# Editing a minibinder against a putative transcriptional regulator

Our target was a putative transcriptional regulator from Alteromonadales, possibly a single domain of the full protein. The site was a largely helical surface toward the end of the chain, where aromatic and aliphatic side chains lay among charged ones.

The target sequence: MQSFLLSERERLGLKQKDVFEFIGVNKATYYRWESGNPIPSDKLNELSKLGFDVNYVVTGQRDSVAINKQNYDRAMRIVMLYVIKSGREVADPDMFVQVVNEVYQVIEFCEQNNKEIDQVEIGAKVINLFAA

The starting binder, 80 residues long: NEEEEDDRLYIFLKILAGRILRYYYRKIKKKKPGITEDQFDKIKKKALKEIKKQAKKNPNFIVTALDIIESVIPKFLKLA

Every structure and outcome here was computed, and none was measured at the bench.

Let's look at how the two first fitted together. On the binder's first helix, Leu9 and Phe12 met target Phe109, Arg19 paired with target Glu102, and Ile20, Tyr23 and Tyr24 gathered around target Phe130. On its third helix, Ile62 and Leu66 covered neighbouring hydrophobic surface, and Asp67 paired with target Lys125.

A script chose the edits. Each variant was built from, and compared with, the best design so far, which we'll call the parent sequence.

## Arg8Glu/Phe12His/Glu70Trp

Arg8Glu/Phe12His/Glu70Trp was predicted to be very harmful. In the parent sequence, Arg8 had grazed target Phe109 and Asn113, Phe12 had rested against target Gln105, Val106 and Phe109, and Glu70 had leaned on target Leu129. The variant could not be placed reliably on the target. A charge reversal, a more polar ring and a bulky indole arrived together, so we cannot blame any one of them.

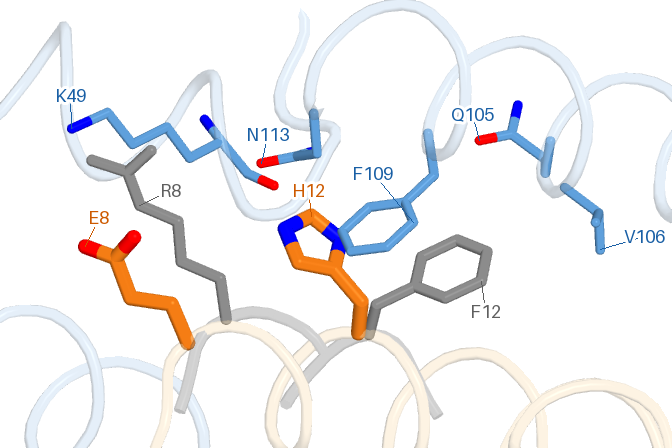
Phe12His and Arg8Glu are laid onto the earlier pose, with old side chains gray, new ones orange, and target residues, including Gln105, Val106, Phe109 and Asn113, blue. Throughout, dashed lines are the polar contacts of just the one model drawn; the description keeps to bonds found in a majority of the models.

## Phe12Tyr

Phe12Tyr, made alone, was also predicted to be severely harmful. It added just a hydroxyl to the first-helix ring that had lain against target Gln105, Val106 and Phe109, yet no convincing complex emerged. That patch may have had no room for the oxygen, or no partner to repay the cost of taking it out of water.

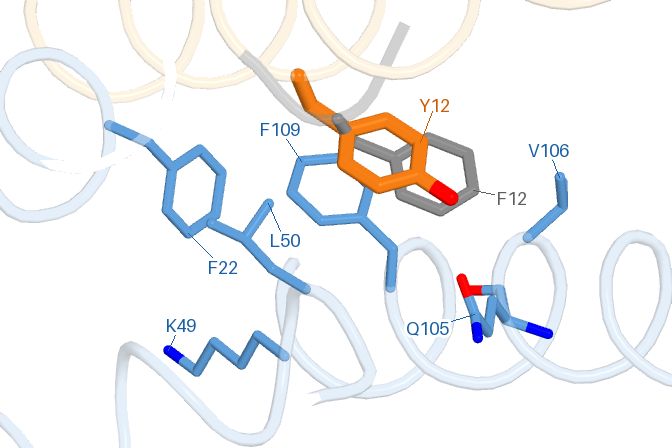
Phe12Tyr is shown with target Phe22, Lys49, Leu50, Gln105, Val106 and Phe109.

## Leu16Arg/Tyr23Phe/Val63Ser

For Leu16Arg/Tyr23Phe/Val63Ser, the predicted effect was very harmful. Binder Leu16 had brushed target Glu102 and Val106, Tyr23 had covered target Met95, Gln98 and Phe130, and Val63 had touched target Lys125. Afterward, the binder's position was too uncertain to read new contacts. A long, charged arginine beside a valine could have been costly, but so could the loss of the tyrosine hydroxyl or of the packing at position 63.

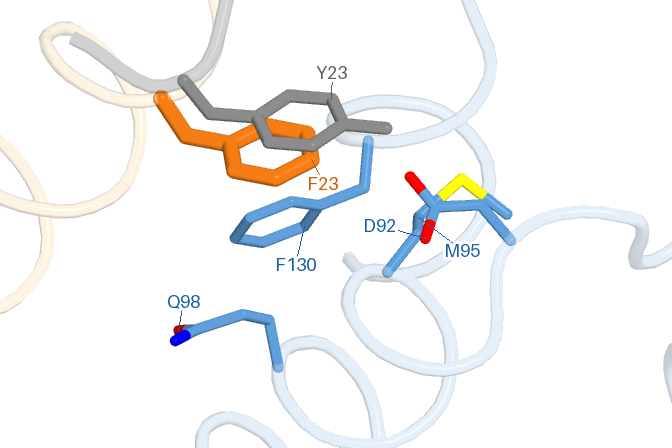
Tyr23Phe appears beside target Asp92, Met95, Gln98 and Phe130.

## Leu9Ile

Leu9Ile was predicted to be helpful, and it entered the parent sequence. Both side chains sat against target Phe109 from the first helix. The visible gain came on the binder's third helix, where Phe61 now settled against target Phe109 and Lys115. Isoleucine is the same size as leucine but branches closer to the backbone, and that shape may have let both helices fit around the target's ring.

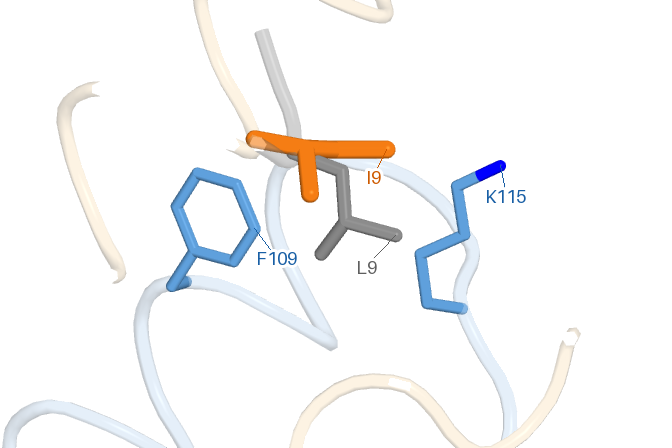
Leu9Ile is drawn with target Phe109 and Lys115.

## Val63Ser

Val63Ser came out as harmless in the prediction, with no real gain, so valine stayed. On the third helix, it had lain against target Glu121 and Lys125, and serine formed hydrogen bonds to those same residues. Between charged neighbours, polar bonding apparently made up for lost packing. This also suggests that the trouble in Leu16Arg/Tyr23Phe/Val63Ser lay with the other edits, although the parent sequence had since changed.

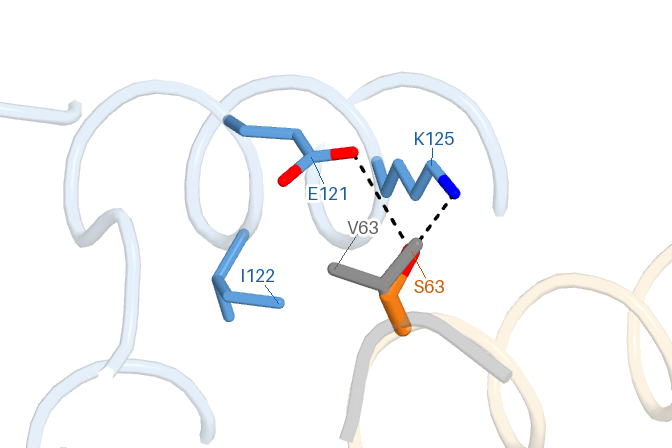
Val63Ser is shown near target Glu121, Ile122 and Lys125.

## Arg19Ala/Glu70Asp

Together, Arg19Ala/Glu70Asp were predicted to be highly harmful. Binder Arg19 had stretched along target Glu102 and formed a salt bridge with it, while Glu70 had met target Leu129. With both shortened, no dependable arrangement was found. The missing salt bridge was a natural suspect, but this pair could not separate the two effects.

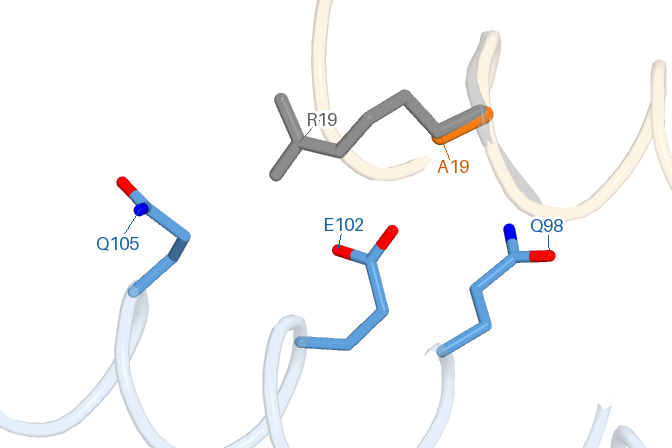
Arg19Ala is laid onto the earlier pose beside target Gln98, Glu102 and Gln105.

## Phe12Val/Arg19Tyr/Phe61Glu

The prediction for Phe12Val/Arg19Tyr/Phe61Glu was strongly harmful. These edits took away the ring lying on target Gln105, Val106 and Phe109, removed the positive partner of target Glu102, and put an acid where Phe61 had met target Phe109 and Lys115. Any of them might have been enough, and the modelled complex was too uncertain to tell us more.

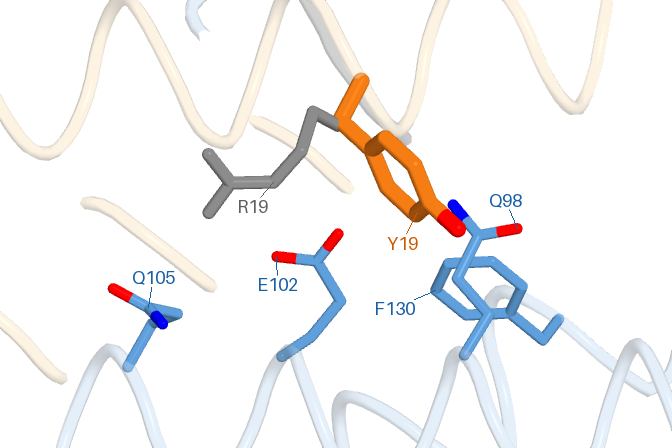
Arg19Tyr is overlaid on the earlier pose with target Gln98, Glu102, Gln105 and Phe130.

## Glu70Thr

Glu70Thr was predicted to be harmful. From the third helix, glutamate had rested on target Leu129, whereas threonine hardly reached it. Remember that a charged residue can pack through its methylene groups. Threonine's branched shape may have suited that contact less well, or the negative charge itself may have mattered.

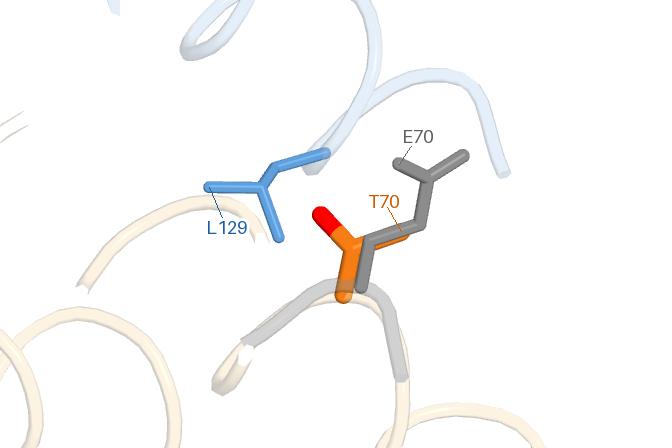
Glu70Thr appears next to target Leu129.

## Arg19Leu

On its own, Arg19Leu had a very harmful predicted effect. Arginine had given target Glu102 both packing and an opposite charge, and with leucine the binder found no trustworthy placement. Leucine offers hydrocarbon but cannot form a salt bridge. The likely lesson, consistent with the alanine and tyrosine variants, was that this position needed a positive charge with some reach.

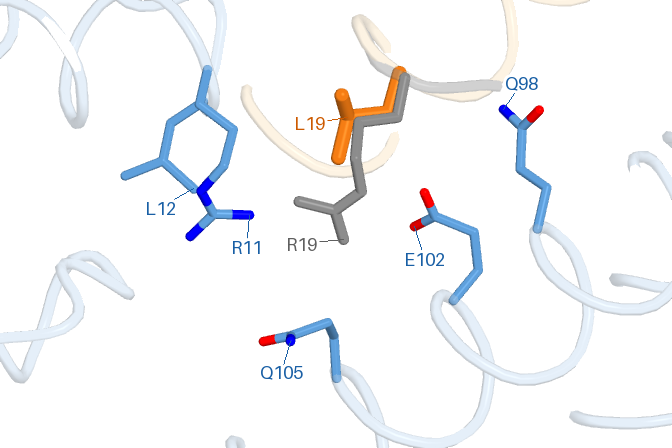
Arg19Leu is drawn among target Arg11, Leu12, Gln98, Glu102 and Gln105.

## Tyr23His/Asp67Glu

Tyr23His/Asp67Glu was computed to be harmful. Binder Tyr23 had spanned target Met95, Gln98 and Phe130. Histidine kept only Phe130, though it added a hydrogen bond to that residue's backbone. At binder position 67, either acid formed the salt bridge to target Lys125. The smaller ring's reduced coverage seemed the likelier cause, but neither edit was tested alone.

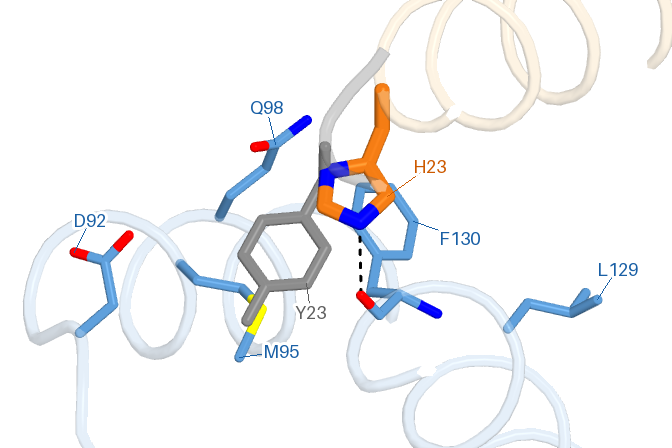
Tyr23His is shown with target Asp92, Met95, Gln98, Leu129 and Phe130.

## Glu5Asp

Glu5Asp was predicted to be harmless, making little difference, and was not kept. Near the start of the first helix, the shorter acid preserved the salt bridge to target Lys115, so exact length appeared unimportant. Binder Glu4 also gained a salt bridge to target Lys49, and Arg8 settled on target Phe109, without a clear overall benefit.

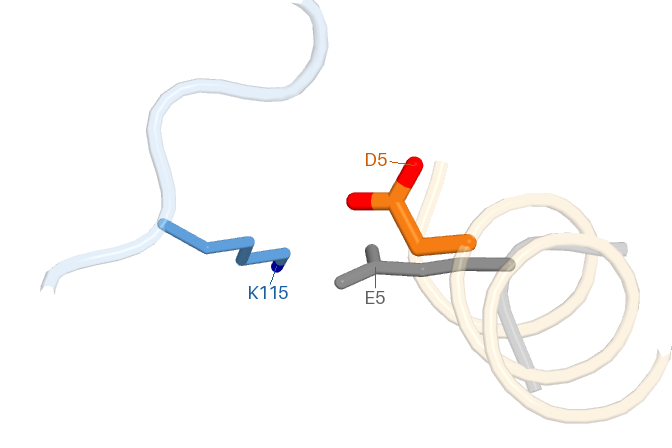
Glu5Asp appears beside target Lys115.

## Ile9Trp

With Ile9Trp, the predicted result was very harmful. Tryptophan kept isoleucine's contact with target Phe109 and reached target Lys115 as well, so the contacts alone did not explain the loss. Perhaps the large indole crowded a spot better suited to a medium-sized aliphatic side chain.

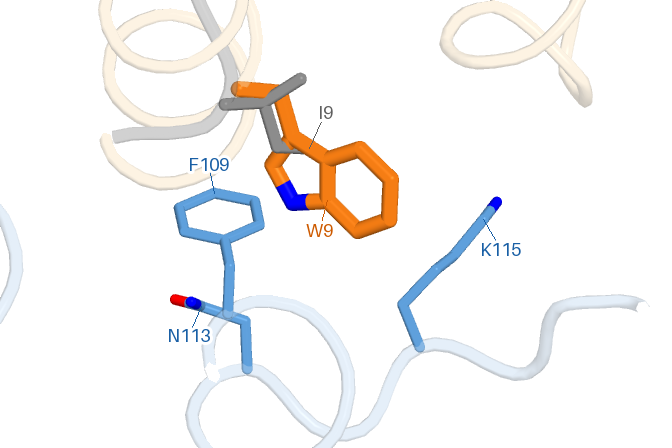
Ile9Trp is drawn with target Phe109, Asn113 and Lys115.

## Glu5Arg

Glu5Arg was predicted to be severely harmful. The salt bridge to target Lys115 disappeared, arginine only skimmed target Asn113, and binder Phe61 lost its hold on target Phe109. Since aspartate had been tolerated here, the sign of the charge probably mattered: a positive side chain facing lysine may have unsettled this end of the interface.

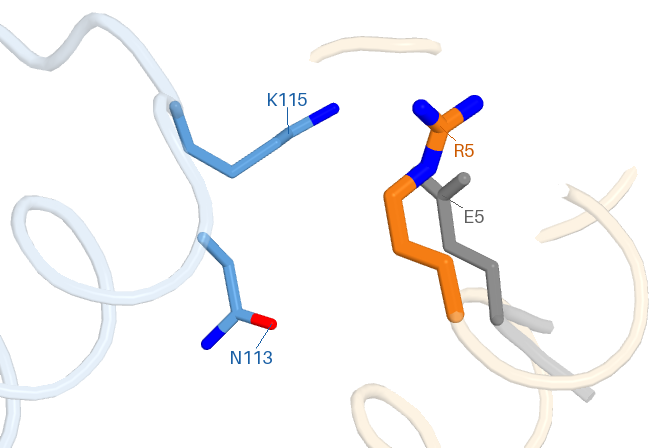
Glu5Arg is shown near target Asn113 and Lys115.

## Ile11Val

The prediction for Ile11Val was harmless but no better, and the parent sequence stood. This first-helix position faced target Phe22 and Leu50, away from the main site, and valine touched both just as isoleucine had. The extra carbon seemed to contribute little.

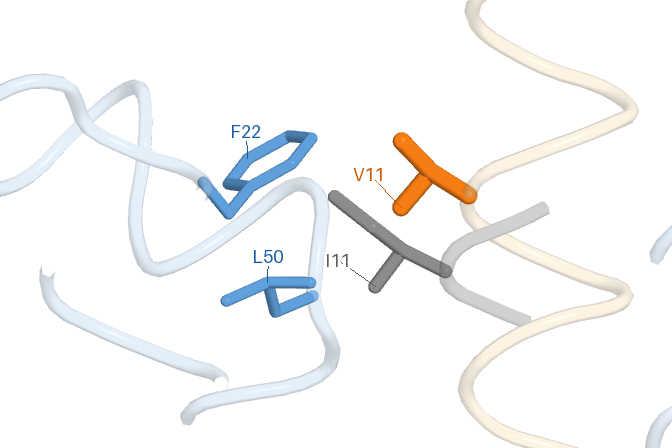
Ile11Val appears with target Phe22 and Leu50.

## Val63Ala/Phe76Leu

Val63Ala/Phe76Leu, both on the third helix, were predicted to be harmless, with essentially no change, and were not carried forward. Alanine still touched target Lys125 but gave up valine's contact with target Glu121. Neither residue at binder position 76 engaged the target consistently. As with serine, position 63 appeared forgiving of a smaller side chain.

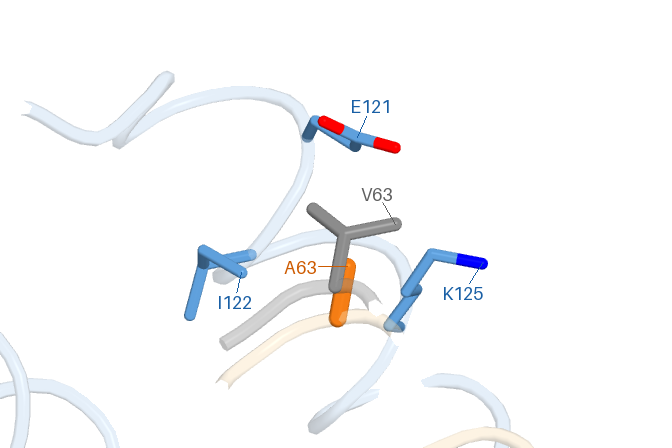
Val63Ala is drawn beside target Glu121, Ile122 and Lys125.

## Arg8Gln

Arg8Gln was predicted to be harmless and roughly neutral, so arginine remained. Its hydrogen bond to target Asn113 gave way to glancing contact with target Phe109 and Asn113. Elsewhere, binder Ile15 met target Leu50, Arg19 met target Leu12, and Lys44 paired with target Asp18. Either the hydrogen bond was worth little, or those new contacts offset its loss.

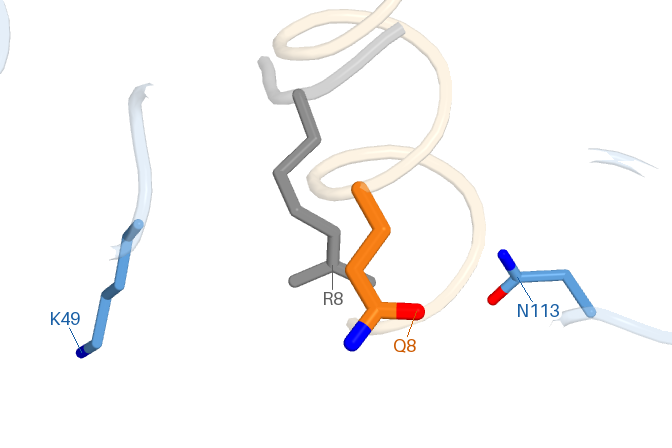
Arg8Gln is shown with target Lys49 and Asn113.

## Ile15Thr/Glu70Asp

Ile15Thr/Glu70Asp had a helpful predicted effect, and both edits joined the parent sequence. On the first helix, Ile15 had lain against target Leu14, while threonine merely brushed target Leu12. Aspartate at binder position 70 kept the negative charge and the packing on target Leu129.

These contacts offered no clear reason for the gain, and neither edit can claim it alone. They did show that Asp70 could be accommodated, which strengthened the case against alanine in Arg19Ala/Glu70Asp.

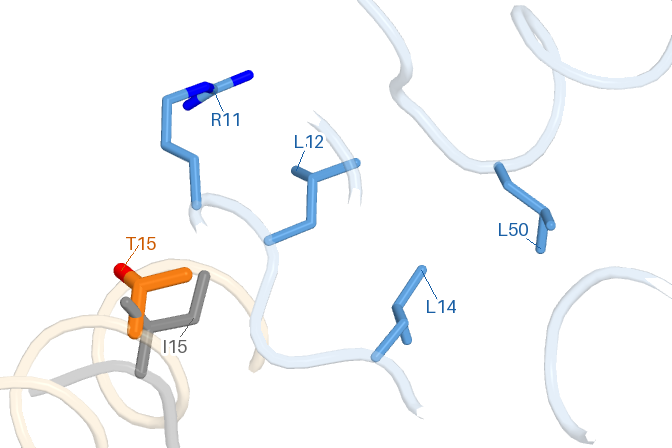
Ile15Thr appears among target Arg11, Leu12, Leu14 and Leu50.

## Glu4Lys/Ile11Asn/Tyr24Leu

Glu4Lys/Ile11Asn/Tyr24Leu was predicted to be helpful, and all three first-helix edits were kept. Binder positions 4 and 11 had no persistent target contact in either this variant or its parent sequence. Tyr24 had packed against target Leu129 and Ala132 and hydrogen-bonded to their backbones, whereas leucine made only faint contact with Leu129.

Meanwhile, binder Lys27 gained hydrogen bonds to the backbone of target Phe130 and Ala131, and Leu16 closed onto target Val106. Removing the tyrosine may have let the end of the target chain approach the lysine, although the other edits could also have contributed.

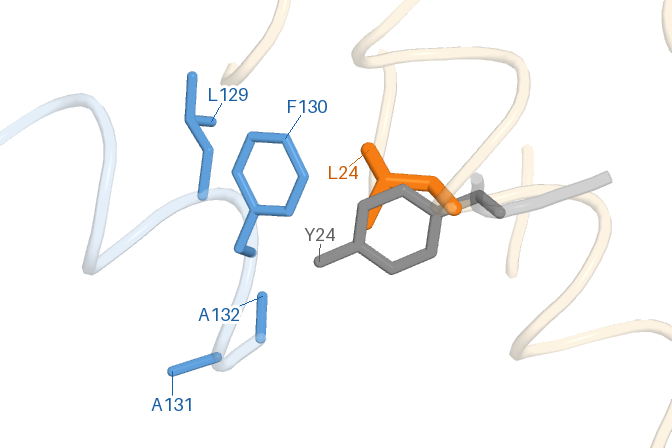
Tyr24Leu is drawn with target Leu129, Phe130, Ala131 and Ala132.

## Glu4Lys/Leu9Ile/Ile11Asn/Ile15Thr/Tyr24Leu/Glu70Asp together

The best design overall carried these six edits. It was predicted to be far better than the starting binder, and its interface was modelled with confidence.

Its sequence: NEEKEDDRIYNFLKTLAGRILRYLYRKIKKKKPGITEDQFDKIKKKALKEIKKQAKKNPNFIVTALDIIDSVIPKFLKLA

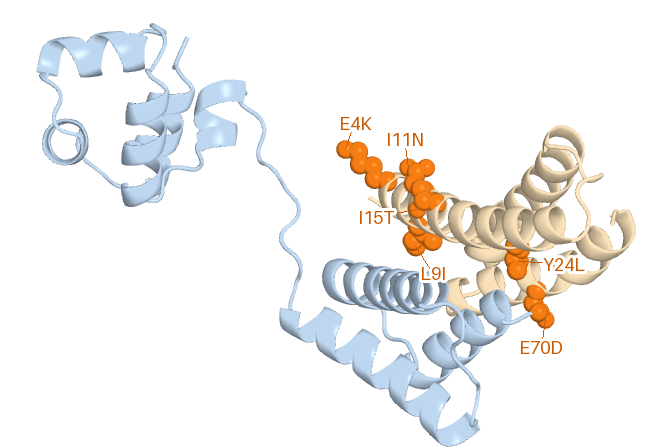
The whole final complex is shown with the target pale blue, the binder pale orange, and side chains that differ from the start as orange spheres.

## What this target wanted from a binder

So what should we take away? On the binder's first helix, the predictions favored isoleucine at position 9 and phenylalanine at 12, both against target Phe109. They also favored matched charges, with an acid at position 5 for target Lys115 and arginine at 19 for target Glu102. Tyrosine at 23, over target Met95 and Phe130, looked preferable too, though it was only changed alongside other edits.

On the third helix, the favored design set Phe61, Ile62, Leu66 and Ile69 along the target's hydrophobic surface, from Phe109 and Val106 to Ile122, Val126 and Leu129, with Leu16 and Ile20 supporting from the first helix. Binder Asp67 paired with target Lys125, and Lys27 held the backbone at the target's end. None of these was edited alone, so their roles were inferred from the modelled structure. Position 70 did better with an acid than with threonine beside target Leu129, while positions 8, 11 and 63 allowed some freedom.

The predictions argued against a hydroxyl on the ring at position 12, tryptophan at 9, a positive charge at 5 and an uncharged residue at 19. Overall, they favored closely fitted hydrophobic side chains, bordered by charges that complemented the target's own.